YoeB is a bacterial endoribonuclease, the toxin of a toxin–antitoxin pair. The site considered here combined an exposed β-strand near its amino terminus with a neighbouring helical surface bearing aromatic, aliphatic and charged side chains.

The target sequence was: MRNIVFEPKAFQDFNNWARDDKKVYGKIVGLIDDILRNPFDGIGKPEPLKYELKGCWSRRITDEHRLVYRINEDAVIVISCKFHYER

The starting nanobody was: QLQLVESGGGLVQPGGSLRLSCEASGFLVSDLIMYWYRQAPGKQRELVAFILPNGDTNYADSVKGRFTISRDNAKNTVYLQMNSLRPEDTAIYYCVTHQIRGFIMRFYWGKGTPVTVSS

The two are predicted to dock like this:
């Protein structure tokens, strides 16, 4: 099973979600659990990202927010869990 | 060492009730977010409910109004009170938490307690 590693900003936003919006927090936790089982398929409409985010994937949290992550052999790296990426 | 032990599952009729228990060791249930998950046969596991350290709770839409998560800090135990049970609630129920150290998150899962809702 891969480790889950947060980039510093994603960690801050993840903790803020637990305080600020429990429903968003619950969706993020559910998405992370699904990514551990199904890194590139599953819930939240997984999509590969392009351009400067090539190699990353996204899943929908809400209309406004996305979970952006990258996968290697050892880890799921959570890059962002707030706001929406274009491109 | 961090451990979670669920109990209280069993066979129950539709409309019945059960209370699941999760006894924790190696940490205080008041310090971490505590979750209940379930996995029905042939399905992906799903988050059912959670309780924050401050006591705030959240529920999946499918169980709102029927299930209540709570905890007893003196017994270091988390509960899931399940009322108005339906056959669709049949699943293995898991007590779950996570810890984060140095930006690394690890989930810890109990072994699960099976619940069957059937006549």
């Amino acid at each position: 099973m891969r480790n889950i590693v947060f980039e510093p900003k994603a960690f801050q936003d993840f903790n803020n979600w637990a305080r600020d919006d429990k429903k968003v927090y619950g969706k993020i936790v559910g998405l992370i659990d699904d990514i551990l089982r199904n890194p590139f398929d599953g819930i939240g409409k997984p999509e590969p990202l392009k351009y400067e985010l090539k190699g990353c994937w996204s899943r929908r949290i809400t209309d406004e927010h996305r979970l952006v992550y990258r996968i290697n052999e050892d880890a799921v790296i959570v890059i962002s869990c707030k706001f929406h990426y274009e491109r | 060492q961090l451990q979670l032990v669920e109990s209280g599952g069993g066979l129950v009729q539709p409309g019945g009730s059960l209370r699941l228990s999760c006894e924790a060791s190696g940490f205080l249930v008041s310090d971490l977010i505590m979750y209940w998950y379930r996995q029905a046969p042939g399905k992906q596991r799903e988050l059912v409910a959670f309780i924050l350290p401050n006591g705030d709770t959240n529920y999946a839409d499918s169980v709102k109004g029927r299930f209540t998560i709570s905890r007893d800090n003196a017994k270091n135990t988390v509960y899931l009170q399940m009322n108005s049970l339906r056959p669709e609630d049949t699943a293995i129920y898991y007590c779950v938490t996570h810890q984060i150290r140095g930006f690394i998150m690890r989930f810890y899962w109990g072994k699960g307690t099976p619940v069957t809702v059937s006549s």

Both chains were numbered sequentially, without an antibody scheme. All structures and binding outcomes were computed, and none was measured. Each mutant was compared with the reference, the best design up to that point.

The first mutant placed glutamate at Asp31 of the binder, which had no stable target contact, and tyrosine at Phe103, which paired its backbone with target Phe6 and lay against Phe6, Pro8 and Phe11. It was predicted to bind better and became the reference. Glu31 remained uninvolved and Tyr103 kept the same partners, so the contacts neither explained the gain nor assigned it to one mutation.

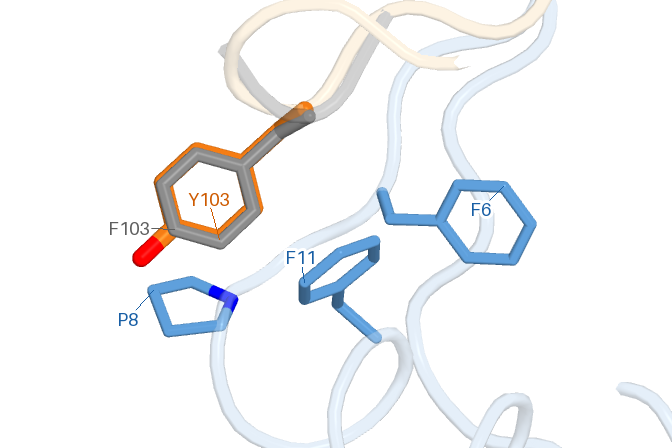
Tyrosine in place of Phe103 beside target Phe6, Pro8 and Phe11, with the old side chain gray, the new one orange and the target residues blue. Here and below, any dashes link polar atoms that lie close in one sampled model; the text counts only contacts that most of the models share.

In the binder's CDR3 loop, asparagine replaced Ile100, which touched target Phe11 and Phe14, and alanine replaced Gly102, which had no steady partner. Predicted binding was far worse. Asn100 reached only Phe11, and new contacts elsewhere did not compensate. A polar amide probably suited this aromatic patch poorly, although the alanine may have contributed.

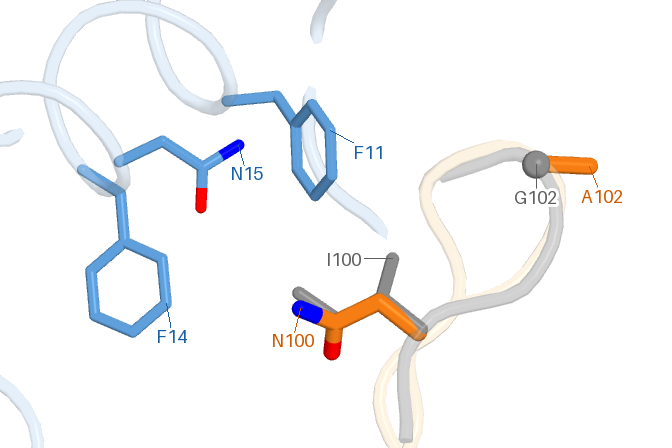
Asparagine in place of Ile100 and alanine in place of Gly102, with target Phe11, Phe14 and Asn15.

Aspartate was then put in place of binder Tyr35, which hydrogen-bonded to target Tyr25 and rested against Val29. This mutation was predicted to impair binding severely. Asp35 kept the hydrogen bond but lost Val29, suggesting that a short, charged side chain could not stand in for the ring on this nonpolar surface.

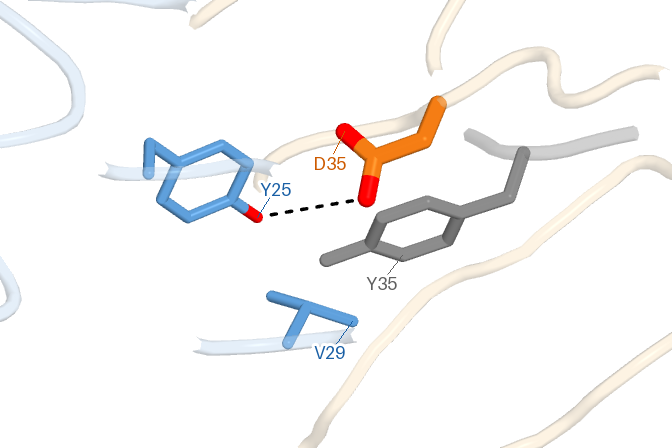
Aspartate in place of Tyr35, with target Tyr25 and Val29.

The next mutant carried threonine in place of Ile104, a CDR3 residue lying against target Asn3. It was predicted to bind better, and the mutation was carried forward. Thr104 still met Asn3, while binder Asp56 gained contact with target Lys22. Threonine retains the β-branching that favors a strand and may have suited its polar neighbour better.

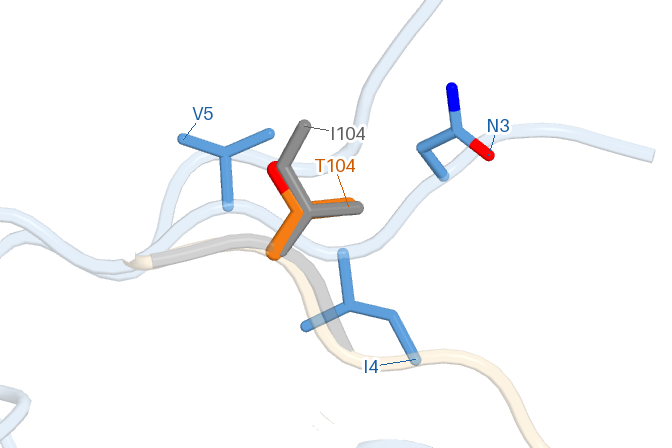
Threonine in place of Ile104, with target Asn3, Ile4 and Val5.

Lysine in place of binder Phe50 was combined with isoleucine in place of Gly102. The phenylalanine had covered target Lys22, Tyr25 and Gly26, whereas the glycine only grazed Phe11. The mutant was predicted to bind far worse. Its complex could not be modelled reliably, so the loss of a ring and the addition of positive charge near Lys22 remained only a possible cause.

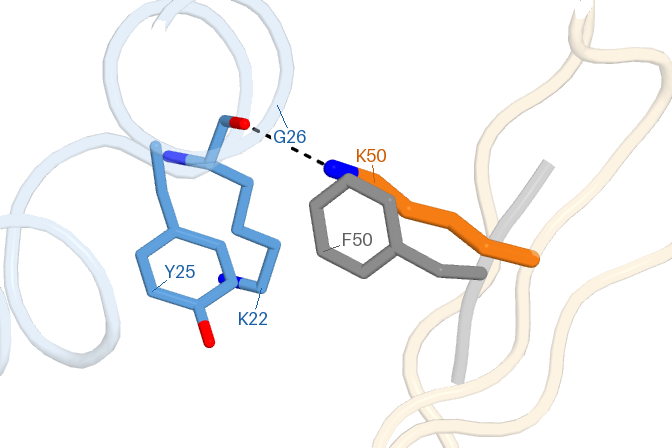
Lysine in place of Phe50, with target Lys22, Tyr25 and Gly26.

Phenylalanine in place of binder Tyr35 removed just the hydroxyl from the residue that bonded to target Tyr25 and touched Val29. Binding was predicted to be worse. The ring stayed on Val29, and binder His98 took over hydrogen bonding to Tyr25, while binder Gln44 lost its bond to target Arg37. The hydroxyl therefore appeared useful in this setting.

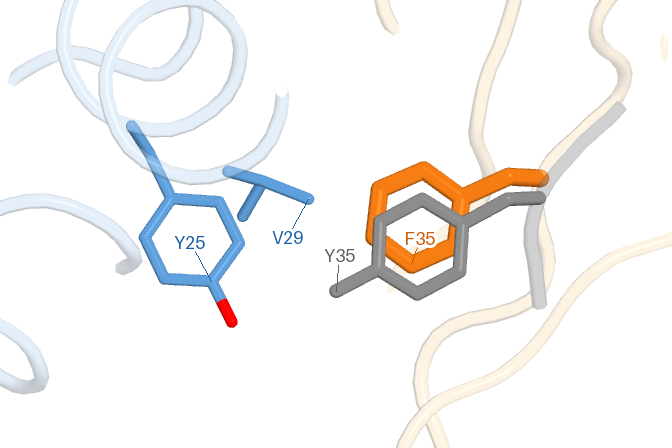
Phenylalanine in place of Tyr35, with target Tyr25 and Val29.

Another mutant had phenylalanine in place of Asn58, which touched target Lys22, and tryptophan in place of Phe107, which sat among target Ile4, Val29 and Leu36. Together they were predicted to impair binding. Phe58 added target Lys23, but Trp107 retained only Val29, and several contacts elsewhere disappeared. The indole may have been too bulky for the hollow between strand and helix, though neither mutation was examined alone.

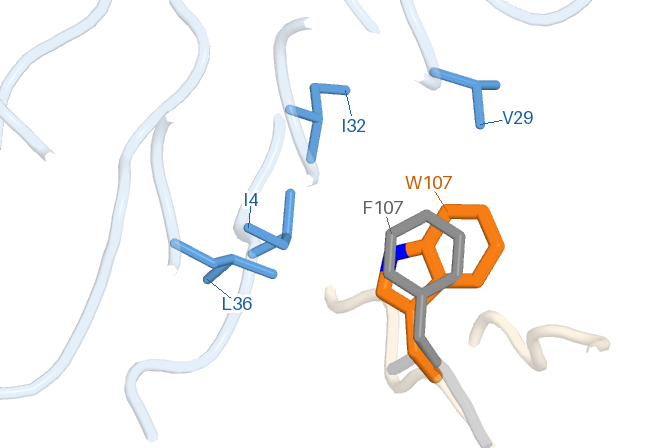
Tryptophan in place of Phe107, with target Ile4, Val29, Ile32 and Leu36.

Phenylalanine again replaced binder Tyr35, the partner of target Tyr25 and Val29, now alongside isoleucine in place of Asp56, which touched target Lys22. This mutant was predicted to bind far worse. Phe35 again lacked the hydrogen bond, and Ile56 scarcely reached Lys22. Because the penalty exceeded that of Phe35 alone, removing an acid from beside the lysine probably added to the cost.

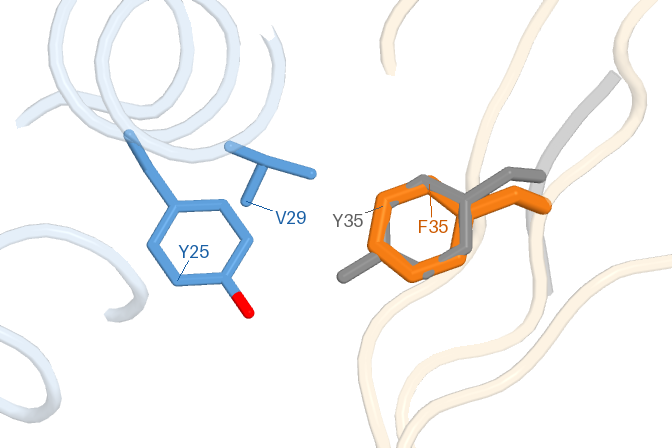
Phenylalanine in place of Tyr35, shown beside target Tyr25 and Val29.

Within CDR3, isoleucine replaced Tyr103 and tryptophan replaced Met105. The tyrosine had paired with the backbone of target Phe6 and touched Pro8 and Phe11; the methionine had paired with target Ile4 and also contacted Phe6, Phe14 and Ile32. A large impairment of binding was predicted. No dependable arrangement of the complex emerged, so disruption of the strand pairing was plausible but could not be traced to either mutation.

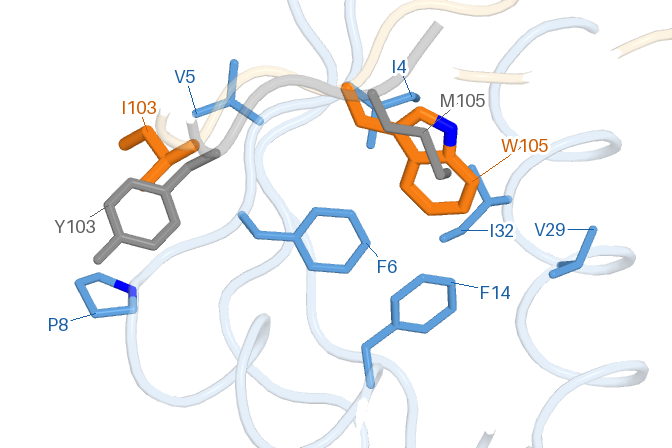
Tryptophan in place of Met105 and isoleucine in place of Tyr103, with target Ile4, Val5, Phe6, Pro8, Phe14, Val29 and Ile32.

Glutamate was introduced in place of binder Leu52, a neighbour of target Lys22, with serine in place of Tyr103, whose ring met target Phe6, Pro8 and Phe11. The pair was predicted to impair binding greatly. The binder could not be placed with confidence. Serine would leave that nonpolar patch largely uncovered, but the share due to the glutamate was unknown.

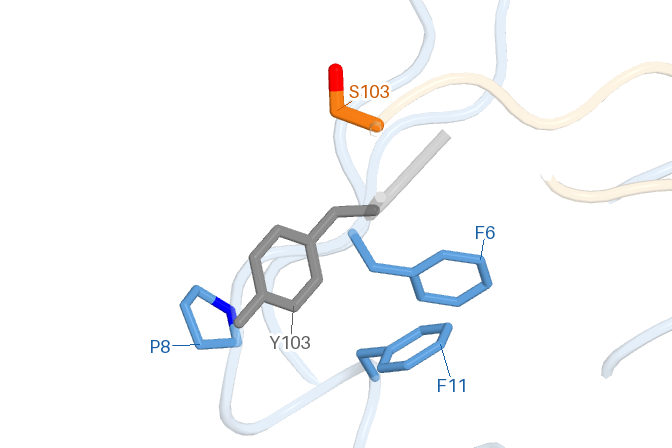
Serine in place of Tyr103, with the mutant laid onto the reference pose beside target Phe6, Pro8 and Phe11.

Tryptophan in place of binder Asn58, which contacted target Lys22, was paired with tyrosine in place of Thr104, which contacted target Asn3. The resulting nanobody was predicted to bind worse. Trp58 spanned target Lys22 and Lys23, Tyr104 moved onto target Val5, and binder Phe50 lost target Gly26. The larger rings may have disturbed the existing fit.

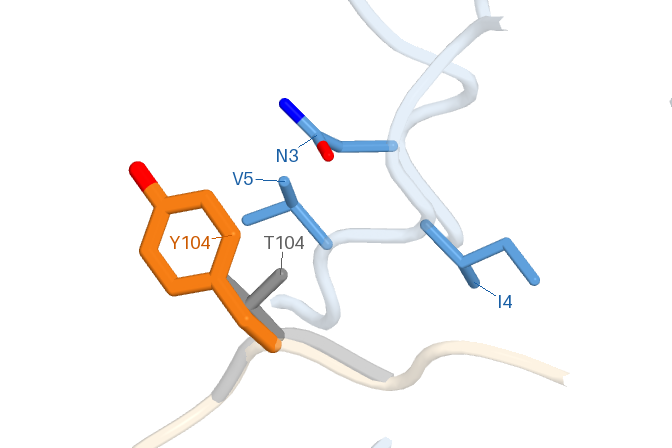
Tyrosine in place of Thr104, with target Asn3, Ile4 and Val5.

Valine next replaced binder Ile33, which lay against target Tyr25, and phenylalanine replaced Ile100, which in this reference touched only target Phe11. These mutations were predicted to improve binding, and both entered the reference. Val33 kept Tyr25, while Phe100 reached target Phe6, Phe11 and Phe14. Elsewhere, binder Leu52 moved from target Lys22 to Ala18, and binder Asp56 and Thr104 loosened their contacts. Fuller occupation of the aromatic cluster was the likeliest explanation, although it was not separated from the effect of the valine.

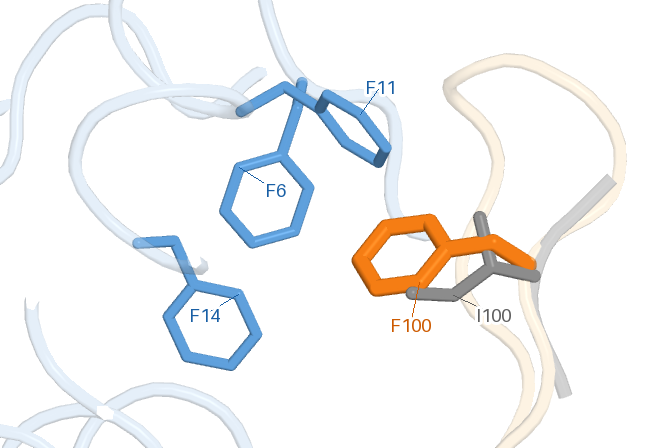
Phenylalanine in place of Ile100, with target Phe6, Phe11 and Phe14.

Tyrosine was put in place of binder Gly102, which brushed target Phe11, and valine in place of Met105, which contacted target Ile4, Phe6 and Phe14. The mutant was predicted to bind far worse. Tyr102 remained peripheral. Val105 preserved the backbone bond to Ile4 but fell short of Phe14, and binder Phe107 lost target Leu36, suggesting that side-chain reach mattered at position 105.

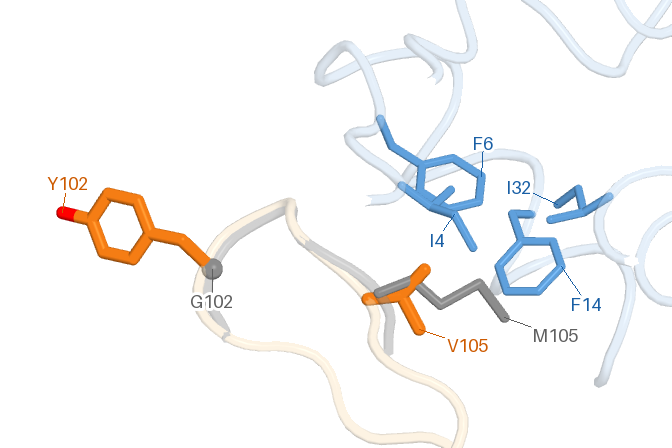
Valine in place of Met105 and tyrosine in place of Gly102, with target Ile4, Phe6, Phe14 and Ile32.

A single mutation placed glutamine at binder Phe100, amid target Phe6, Phe11 and Phe14. It was predicted to impair binding. Gln100 kept Phe11 and formed a hydrogen bond to target Asn15, but gave up the other rings. The polar bond apparently did not repay the lost aromatic packing.

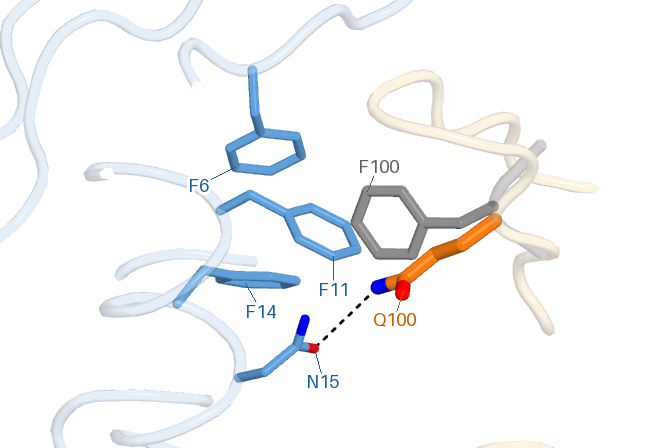
Glutamine in place of Phe100, with target Phe6, Phe11, Phe14 and Asn15.

Arginines replaced both binder Tyr35, by now touching only target Val29, and Phe50, which covered target Lys22, Tyr25 and Gly26. Predicted binding was essentially unchanged, and the reference was retained. The binder shifted so that both arginines formed salt bridges with target Asp33, while its own Arg45 lost Asp33 and moved away from target Arg37. The new ion pairs seemed to balance what was surrendered.

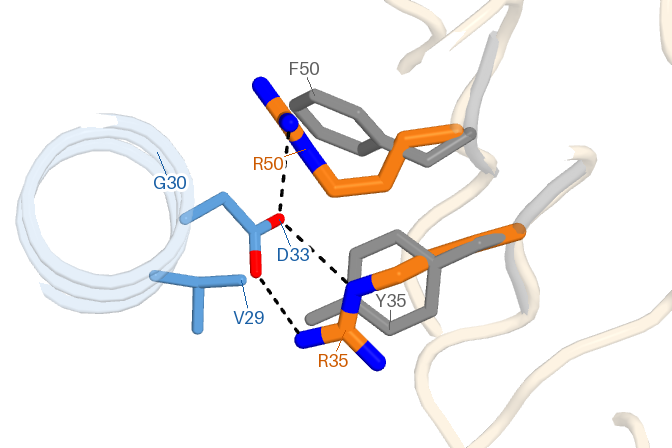
Arginines in place of Phe50 and Tyr35, with the old binder laid onto the new pose beside target Val29, Gly30 and Asp33.

Asparagine in place of binder Phe50, the ring over target Lys22, Tyr25 and Gly26, accompanied tryptophan in place of Tyr103, which lay on target Pro8 and Phe11. Binding was predicted to be much worse. Trp103 kept those partners and its backbone bond and also leaned on target Phe6, whereas Asn50 hardly reached Gly26. This pointed to the loss of helix packing, without excluding a cost from the tryptophan.

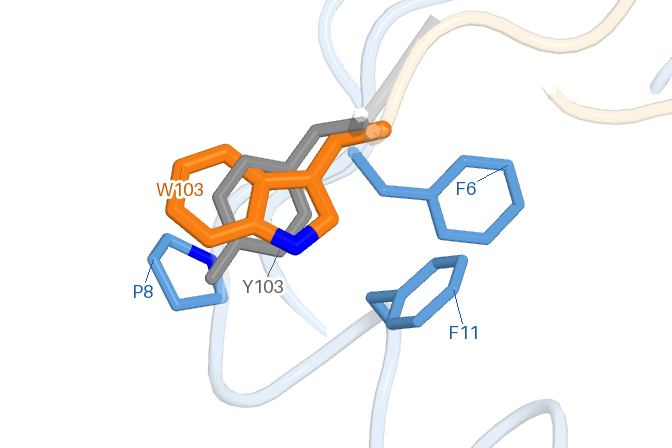
Tryptophan in place of Tyr103, with target Phe6, Pro8 and Phe11.

Tyrosine in place of binder Gly102 was combined with isoleucine in place of Thr104. Both original residues made only glancing contacts, the glycine with target Phe11 and the threonine with Asn3, Ile4 and Val5. The mutant was predicted to bind about as well as the reference and was not adopted. Both new side chains stayed marginal. The earlier advantage of threonine was not evident here, and the apparent tolerance of Tyr102 implicated Val105 in the loss seen when those two were combined.

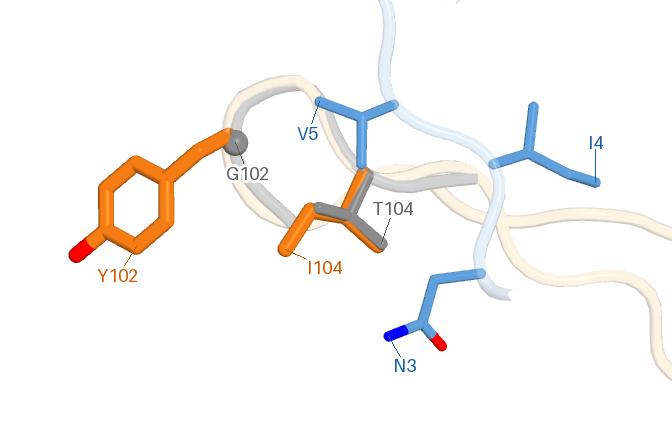
Isoleucine in place of Thr104 and tyrosine in place of Gly102, with target Asn3, Ile4 and Val5.

The best design overall carried Glu31, Val33, Phe100, Tyr103 and Thr104. It was predicted to bind far better than the starting nanobody, through a confidently modelled interface.

Its sequence was: QLQLVESGGGLVQPGGSLRLSCEASGFLVSELVMYWYRQAPGKQRELVAFILPNGDTNYADSVKGRFTISRDNAKNTVYLQMNSLRPEDTAIYYCVTHQFRGYTMRFYWGKGTPVTVSS

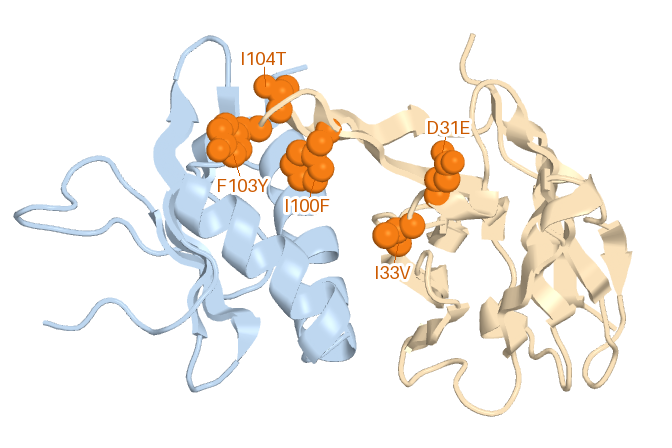
The final complex, with YoeB pale blue, the nanobody pale orange and the side chains that differ from the start as orange spheres.

Taken together, the predictions favored a binder whose CDR3 paired with the target strand through the backbones of residues 103 and 105 and covered the adjacent hydrophobic surface. The preferred side chains were phenylalanine at 100 for the aromatic cluster, a ring at 103, a long, flexible methionine at 105 and phenylalanine at 107, with threonine suitable at the more peripheral 104. Against the target helix, they favored binder Tyr35 and Phe50, with Gln44 and Arg45 engaging target Arg37 and Asp33; paired arginines at 35 and 50 offered only an equivalent alternative. They disfavored polar residues at 100, short polar residues at 35 and, on the evidence of combined mutations, short polar residues at 50 or 103, a shortened 105, and added bulk at 58, 104, 105 or 107.